The target was a carbonic anhydrase, an enzyme that interconverts carbon dioxide and bicarbonate, and the binder was a 114-residue nanobody. Every structure and every effect on binding described here came from computational prediction, and none was measured.

Target sequence: MDELIEGYRRFRAQNWDRQRSLFRNLAARGQRPHTMVIACSDSRVDPAILFDAAPGEIFSVRNVANLVPPYGPDSQYHGTSAALEFAVTVLGVDNIVVLGHAQCGGVHALLHEEETRRNFDFVGLWMRLAVPARERAIAAGGDEAAIQRRCEQETVKESLMNLRTFPWIAERVADGRLTLYGAFFGIEEGQLFRLDAKGDFVAVAS

Starting nanobody: QVQLVETGGGLVQPGGSLRLSCTASGFNVYLYHMTWYRQAPGKQRELVAVILALSGSTNYTDSVRGRFTISRDNTKNMVYLQMNSLKPEDTAVYYCNVALYNSWGQGTQVTVSS

In silico complex, binder last:
């Protein structure tokens, strides 16, 4: 806890005076982000850092492997689905970005099902959302590293497909009020990729 | 290359039935979420039915629930929409889609009139 307090003190000393008007406006008027980002909880890929986003610019949700479950309101707890509903129907975002990344621990767990079943109460169950992505990645072939990277990319596509199962997302996408994007971050190379219309991840020019 | 071709549309009387077919190539329909959309004259395109990858779980918009059934045949790489108890408000162009950045095909026209 002490390291976090020191971080807050640096923020207060170095940044607060510059950002004071911004935070006062956000408090008085509420947030109005144009973009929701769905990303992994991985500490190396914080969307605000990666996209250089100021407070109020993005609405984000983070989970293991940047997954979106299919539409299914019921009496269970749906953290990602609730964040989607708030972003789309209350805040009125224009864009949703699913941000995947290389060397994803959740995808590694999905590819090592026996070890995952022995060691985790929730991760294996959660990663079942991405089983179709695994099957597509295995079918594409290659060595273990190639299958891992392909599965990380196919997981982004899986989340994008699940987003379209939400009626108020599908409606807004069909009439142009909402656009869905896939992105992928290569941690080692520091490279952002975007999903194109053909289903390929292409490097963003720097 | 991903291609989707819709067939099976036509003119039908109220209360009748039609079966739409979607022929897919360039991917395995079993591994993707497959959808049917429709667009009535002067209206926006709406999601009608979805079938989930692998599990085959289905969902429908309220106006067609109990009347329409989405299904797939992995050996033929096809998706179907069985439409029963058709009503005039079901008149639309119907589109099969994979829920990614795919463009829309020509679709198949369904017309329900006496």

Residues are numbered sequentially along each chain, not by an antibody scheme. The site was mostly helical, taking in target residues V131 to R136 and K157 to D175, along with the loop residue P70. It mixed nonpolar side chains such as P132, L160 and M161 with charged ones such as E135, R136 and R164.

In the starting model, the binder's CDR1 (L31, Y32, H33) lay across target R136, M161 and N162. Its CDR2 (L52, A53, L54) met target P70, V131 and P132, and its CDR3 (A99, L100) met target K157, L160, M161 and R164. Framework residues Q44 and L47 reached target D175 and A170, respectively. Each variant was built on and compared with the working design, meaning the best one so far.

## Variant 1: A53→V

The first substitution modeled was A53→V, and it appeared to impair binding severely. In CDR2, the alanine's methyl group had rested against the ring of target P132. With valine, the nanobody could not be placed on the target with confidence. Valine branches immediately beyond the backbone and proline has little freedom to yield, so the likely problem was a lack of room. A53 was retained.

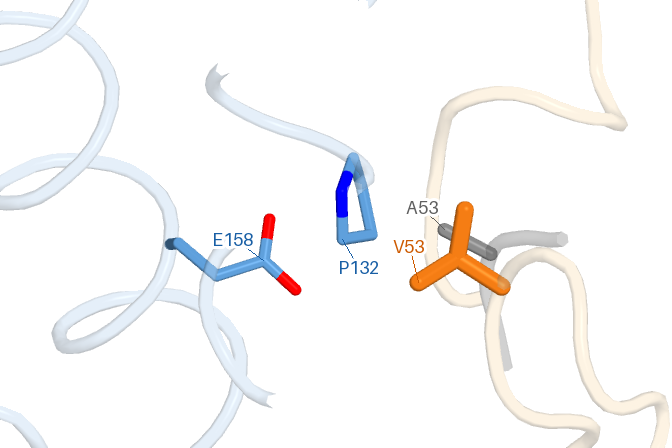
A53→V with target P132 and E158, with the old side chain gray, the new one orange and target residues blue, as in all the close-ups. Here and below, any dashes link polar atoms that lie close in one sampled model; some don't hold up in repeat predictions, and the text doesn't count them.

## Variant 2: L52→M/Y101→L

L52→M/Y101→L weakened predicted binding. L52 in CDR2 had made a nonpolar contact with target P70, while Y101 in CDR3 only grazed target A197. The variant had no dependable bound structure. Methionine is more flexible than leucine and may have fitted the proline less well, but the loss could not be assigned to either substitution. Neither was kept.

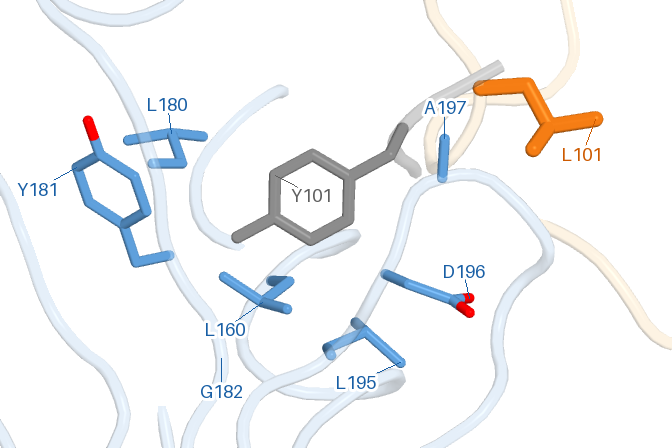
Y101→L with nearby target residues, including L160, L195, D196 and A197.

## Variant 3: A53→M

The A53→M form was predicted to grip the target far less tightly. The alanine had fitted against target P132, and with methionine the binding arrangement again became uncertain. Since a flexible, unbranched side chain fared as poorly as valine, size seemed a better explanation than branching. Alanine stayed.

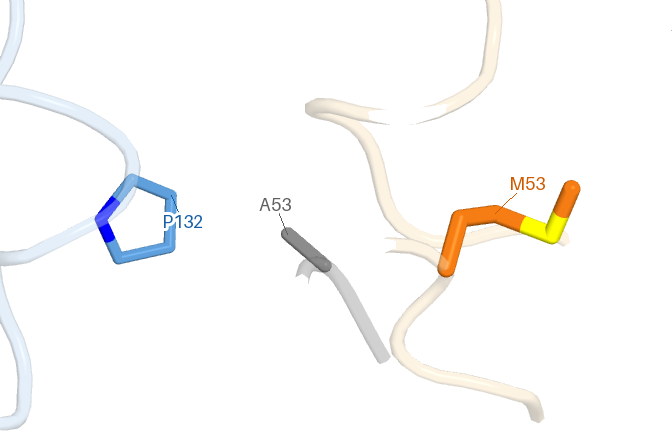
A53→M beside target P132.

## Variant 4: Y30→R

For Y30→R, the computed effect on binding was favorable. Neither tyrosine nor arginine at this CDR1 position held a consistent contact with the target in this comparison, so direct contacts did not explain the gain. A positive charge might have helped at longer range, since acidic target E135 lay beside the neighboring binder residue L31. The variant became the working design.

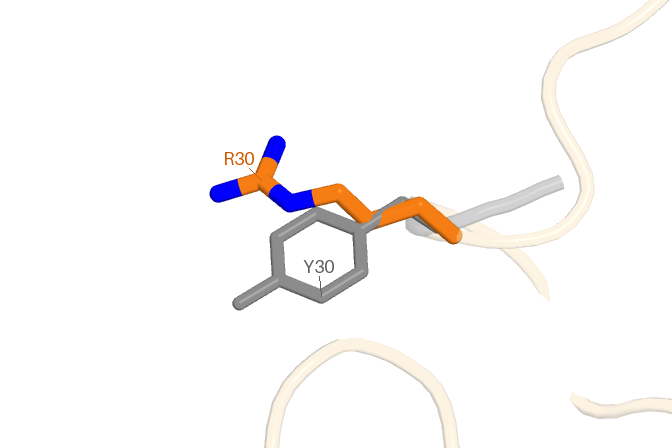
Y30→R, with no target residue close enough to be drawn.

## Variant 5: Y32→G

For Y32→G, the predicted outcome was a large loss of affinity. Y32 in CDR1 had lain against both R136 and M161 of the target, and an aromatic ring is a good partner for the flat end of an arginine and for a methionine's sulfur. With glycine, no reliable complex emerged. Removing the ring probably took away a link between the two parts of the site, and may also have loosened the loop. Y32 was retained.

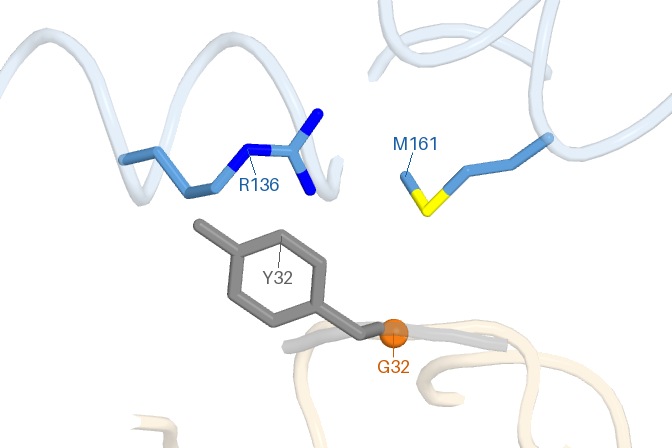
Y32→G with target R136 and M161.

## Variant 6: A99→W

A99→W was modeled next, and it appeared to impair binding greatly. A99 in CDR3 had sat against target M161, which was also contacted by binder Y32, H33 and L100. The tryptophan variant could not be positioned reliably. This crowded spot probably had space for a methyl group but not for a double ring, however nonpolar. The substitution was dropped.

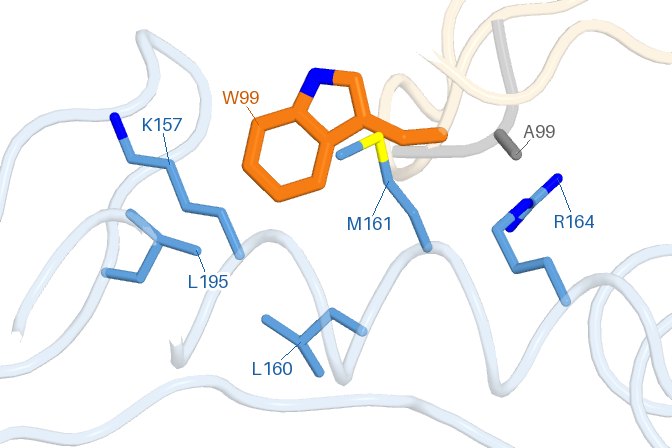
A99→W with target K157, L160, M161, R164 and L195.

## Variant 7: L54→Y

L54→Y left predicted binding essentially unchanged. Leucine at this CDR2 position had contacted target V131, P132 and E135, and tyrosine covered the same residues. Elsewhere, binder Q44 gained a hydrogen bond to target R177, and binder L47 gained a backbone hydrogen bond with target E171, without a net benefit. Unlike its neighbor at 53, position 54 apparently had room for a larger group. The working design kept its leucine.

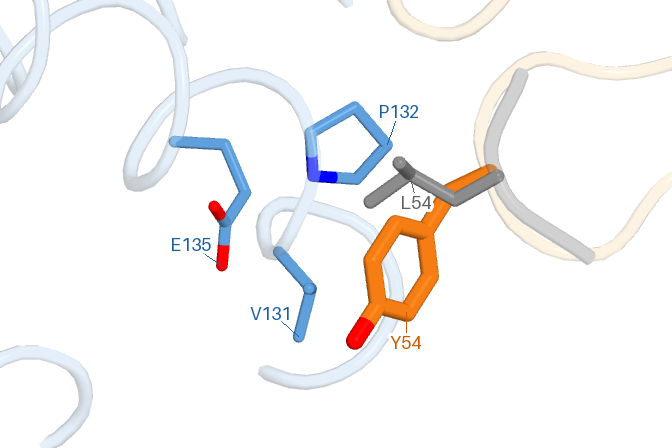
L54→Y with target V131, P132 and E135.

## Variant 8: Y32→K/V98→I

The Y32→K/V98→I form was expected to hold the target much less tightly. Y32 had spanned target R136 and M161, whereas V98 in CDR3 only brushed target R164. The variant's placement was uncertain. Lysine removed the ring and would have brought a positive charge near R136, a plausible cause given the result with glycine, although the extra bulk at 98 could have contributed. Both substitutions were discarded.

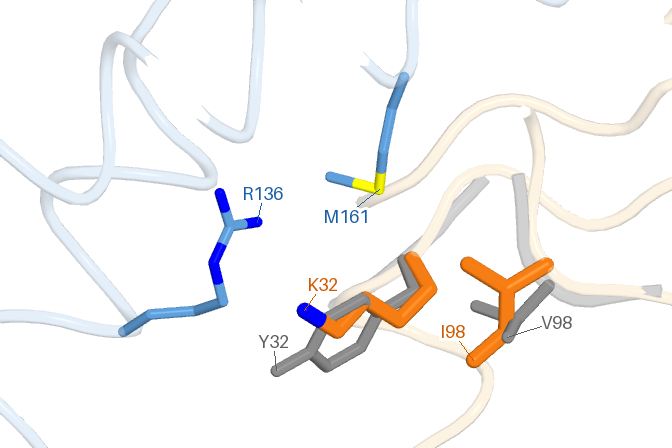
Y32→K/V98→I laid onto the earlier design's pose, with target R136 and M161.

## Variant 9: V50→A

The computed effect of V50→A on binding was unfavorable. V50 in CDR2 had made only marginal contact with target T165, yet the alanine variant gave no trustworthy complex. So light a contact hardly accounted for the result, and the valine may instead have supported the nanobody's own binding surface. V50 stayed.

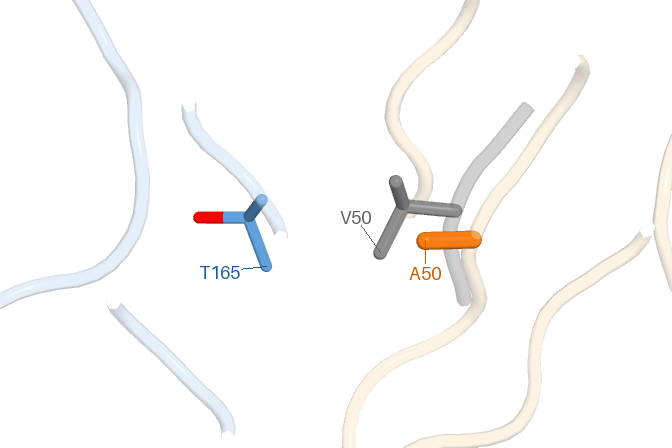
V50→A near target T165.

## Variant 10: A99→M/L100→Y

For A99→M/L100→Y, the prediction was a steep drop in affinity. A99 had touched target M161, and L100 had nestled against target L160, M161 and K157, whose long carbon chain can also serve as a nonpolar surface. With both CDR3 residues enlarged, no convincing bound arrangement was found. Overcrowding would agree with the tryptophan result at 99, but the share due to L100→Y was unknown. Neither was carried forward.

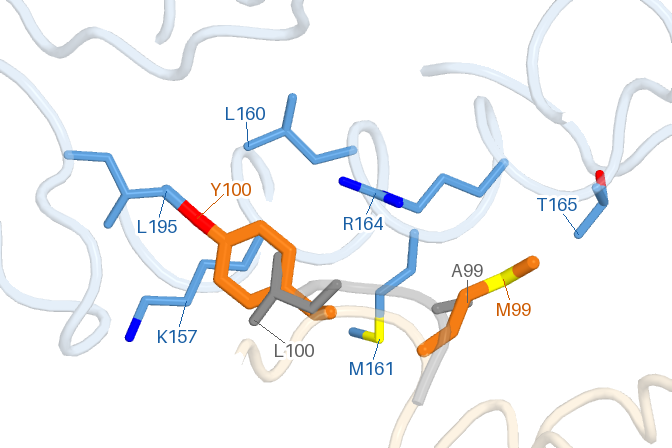
A99→M/L100→Y with target residues including K157, L160, M161 and R164.

## Variant 11: A99→Y/N102→K

When A99→Y/N102→K was modeled, it appeared to impair binding sharply. A99 had been in contact with target M161, and N102 in CDR3 had lightly touched target R164 and V173. The variant could not be placed with any certainty. Every larger residue tried at 99 had now accompanied a large predicted loss, which pointed to crowding, though here lysine might also have been repelled by R164. The working design was unchanged.

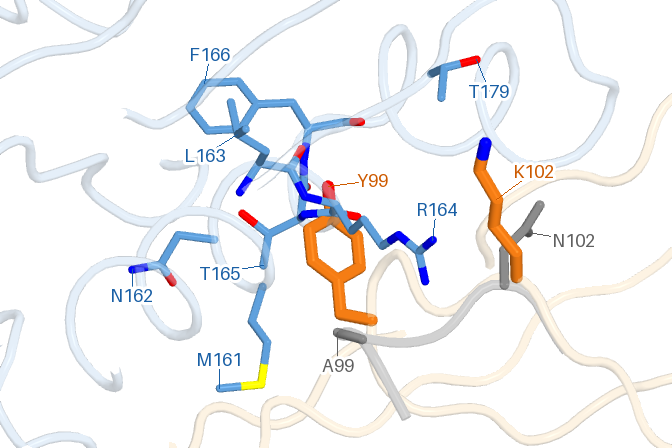
A99→Y/N102→K laid onto the earlier design's pose, with target residues including M161, N162, R164 and T165.

## Variant 12: L31→F/Y32→V

L31→F/Y32→V greatly weakened predicted binding. L31 had leaned on target E135 and R136 and formed a backbone hydrogen bond with R136, while Y32 had covered target R136 and M161. No dependable structure showed what replaced these contacts. Valine was probably too short to stand in for the tyrosine ring, and a ring at 31 did not rescue the variant, although its own effect was not isolated. Both were rejected.

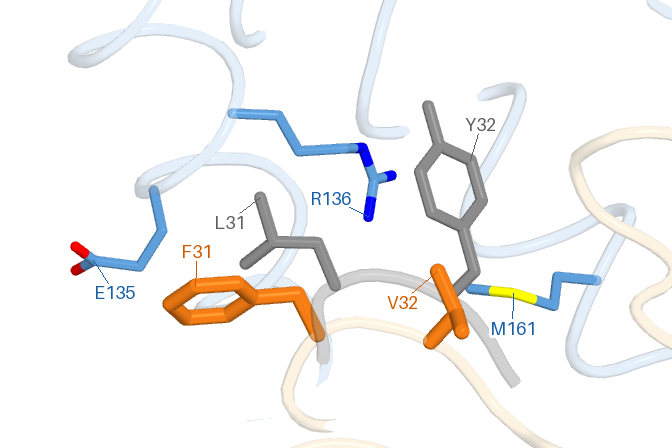
L31→F/Y32→V with target E135, R136 and M161.

## Variant 13: L31→I

The L31→I form was predicted to grip the target less tightly. Isoleucine preserved both the side-chain contact and the backbone hydrogen bond with target R136, but lost the contact that leucine had made with target E135. The two residues have the same atoms and differ in where they branch, so shape seemed to matter here beyond nonpolar character. L31 was retained.

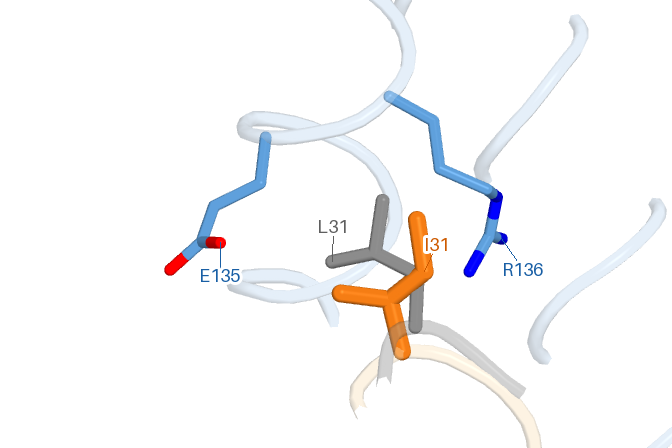
L31→I with target E135 and R136.

## Variant 14: L54→V

For L54→V, the computed effect on binding was strongly favorable. Leucine had contacted target V131, P132 and E135, and the shorter valine kept P132 and E135 while giving up V131. Farther away, hydrogen bonds appeared between binder Q44 and target R177, between binder L100 and target R164 through the backbone, and between binder N102 and the backbone of target V173.

A more compact residue may have let the whole nanobody seat better, which would fit the lack of benefit from tyrosine. The Q44 bond alone was an unlikely explanation, since the tyrosine variant had it too. The working design now carried Y30→R/L54→V.

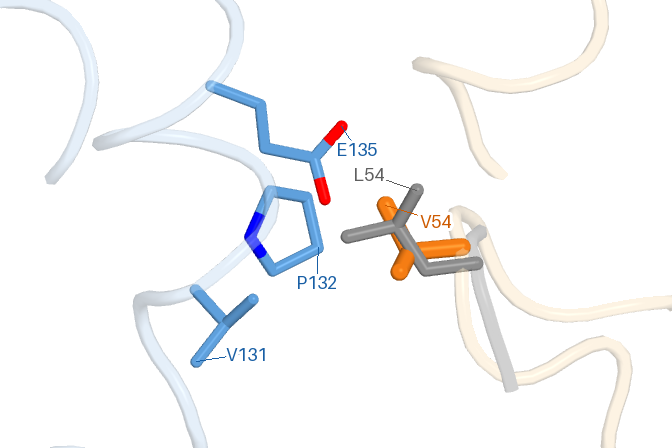
L54→V with target V131, P132 and E135.

## Variant 15: Y32→R/Y101→L

The predicted outcome for Y32→R/Y101→L was a large loss of affinity. In the working design, Y32 lay against target R136 and M161, and Y101 had a backbone hydrogen bond with target R164. The variant yielded no reliable complex. Arginine at 32 would have set like charges together near R136, and every variant lacking that tyrosine had fared badly. Still, Y101→L had also been part of an earlier predicted loss and could not be cleared. Neither was kept.

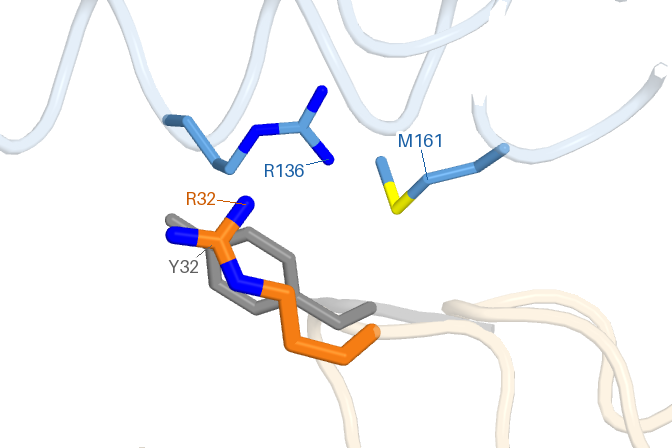
Y32→R with target R136 and M161.

## Variant 16: Y101→S

Y101→S, modeled alone, appeared to leave binding about the same. The backbone hydrogen bond between position 101 and target R164 gave way to a glancing contact. Binder N102 lost its packing and hydrogen bond with target V173, but formed a hydrogen bond with R164. These changes may have offset one another, and the ring at 101 seemed dispensable. With no clear gain, the working design kept Y101.

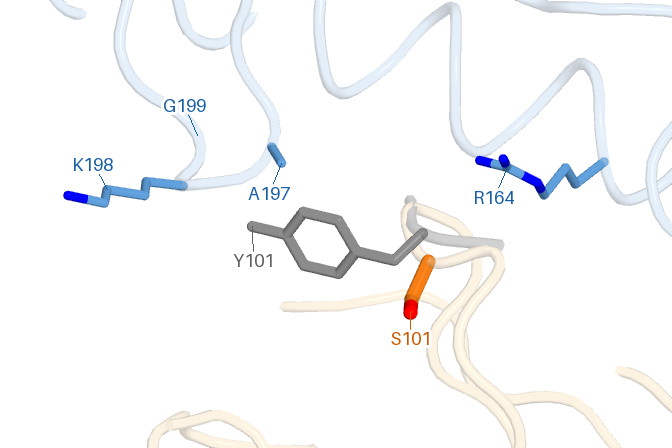
Y101→S with target R164, A197, K198 and G199.

## Variant 17: S57→K/Y101→R

S57→K/Y101→R strengthened predicted binding. Position 57 in CDR2 had no persistent target contact as either serine or lysine. R101 only skimmed target R164, where Y101 had made a backbone hydrogen bond. Binder A99 gained a contact with R164, while binder L100 lost its backbone hydrogen bond with that residue and binder N102 lost its hold on target V173.

These exchanges did not clearly explain the gain, and neither substitution could be credited alone. Both added positive charge, as Y30→R had, so a longer-range electrostatic effect was possible. Both were carried forward.

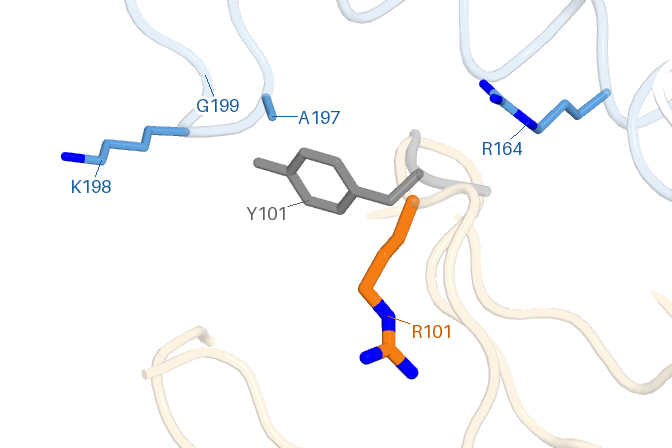
Y101→R with target R164, A197, K198 and G199.

## The final design

The best design overall carried Y30→R/L54→V/S57→K/Y101→R and was predicted to bind far better than the starting nanobody.

Final nanobody: QVQLVETGGGLVQPGGSLRLSCTASGFNVRLYHMTWYRQAPGKQRELVAVILAVSGKTNYTDSVRGRFTISRDNTKNMVYLQMNSLKPEDTAVYYCNVALRNSWGQGTQVTVSS

Its interface was modeled with confidence. Binder R30 now formed a salt bridge with target E135, a contact that had not been evident when the arginine was introduced. Binder A99 and N102 hydrogen-bonded with target R164, the former through the backbone. The framework also took part, with Q44 hydrogen-bonded to target D175 and R177, Y37 against target A170, L47 against target T165 and A170, and W104 against target A174.

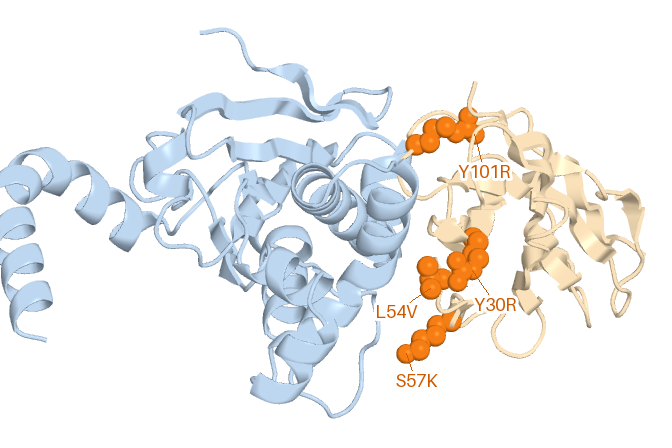
The whole final complex, with the target pale blue, the binder pale orange and the side chains that differ from the start as orange spheres.

## What this target wants

The predictions favored a close fit around target M161 and R136. On the binder, that meant tyrosine at 32 to span both, leucine at 31 to reach target E135 as well as R136, and a small alanine at 99. H33, hydrogen-bonded to target N162, and L100, on the nonpolar patch at target L160 and M161, completed this core, although neither was varied alone. Against target P132, the predictions favored alanine at 53 and a compact valine at 54, with V50 and L52 left in place nearby.

Positive charge was favored at the edge of the interface, as arginine at 30 near target E135 and as the K57/R101 pair. The changes to avoid, by these predictions, were enlarging 53 or 99, removing the ring at 32, moving the branch at 31 and trimming 50 to alanine.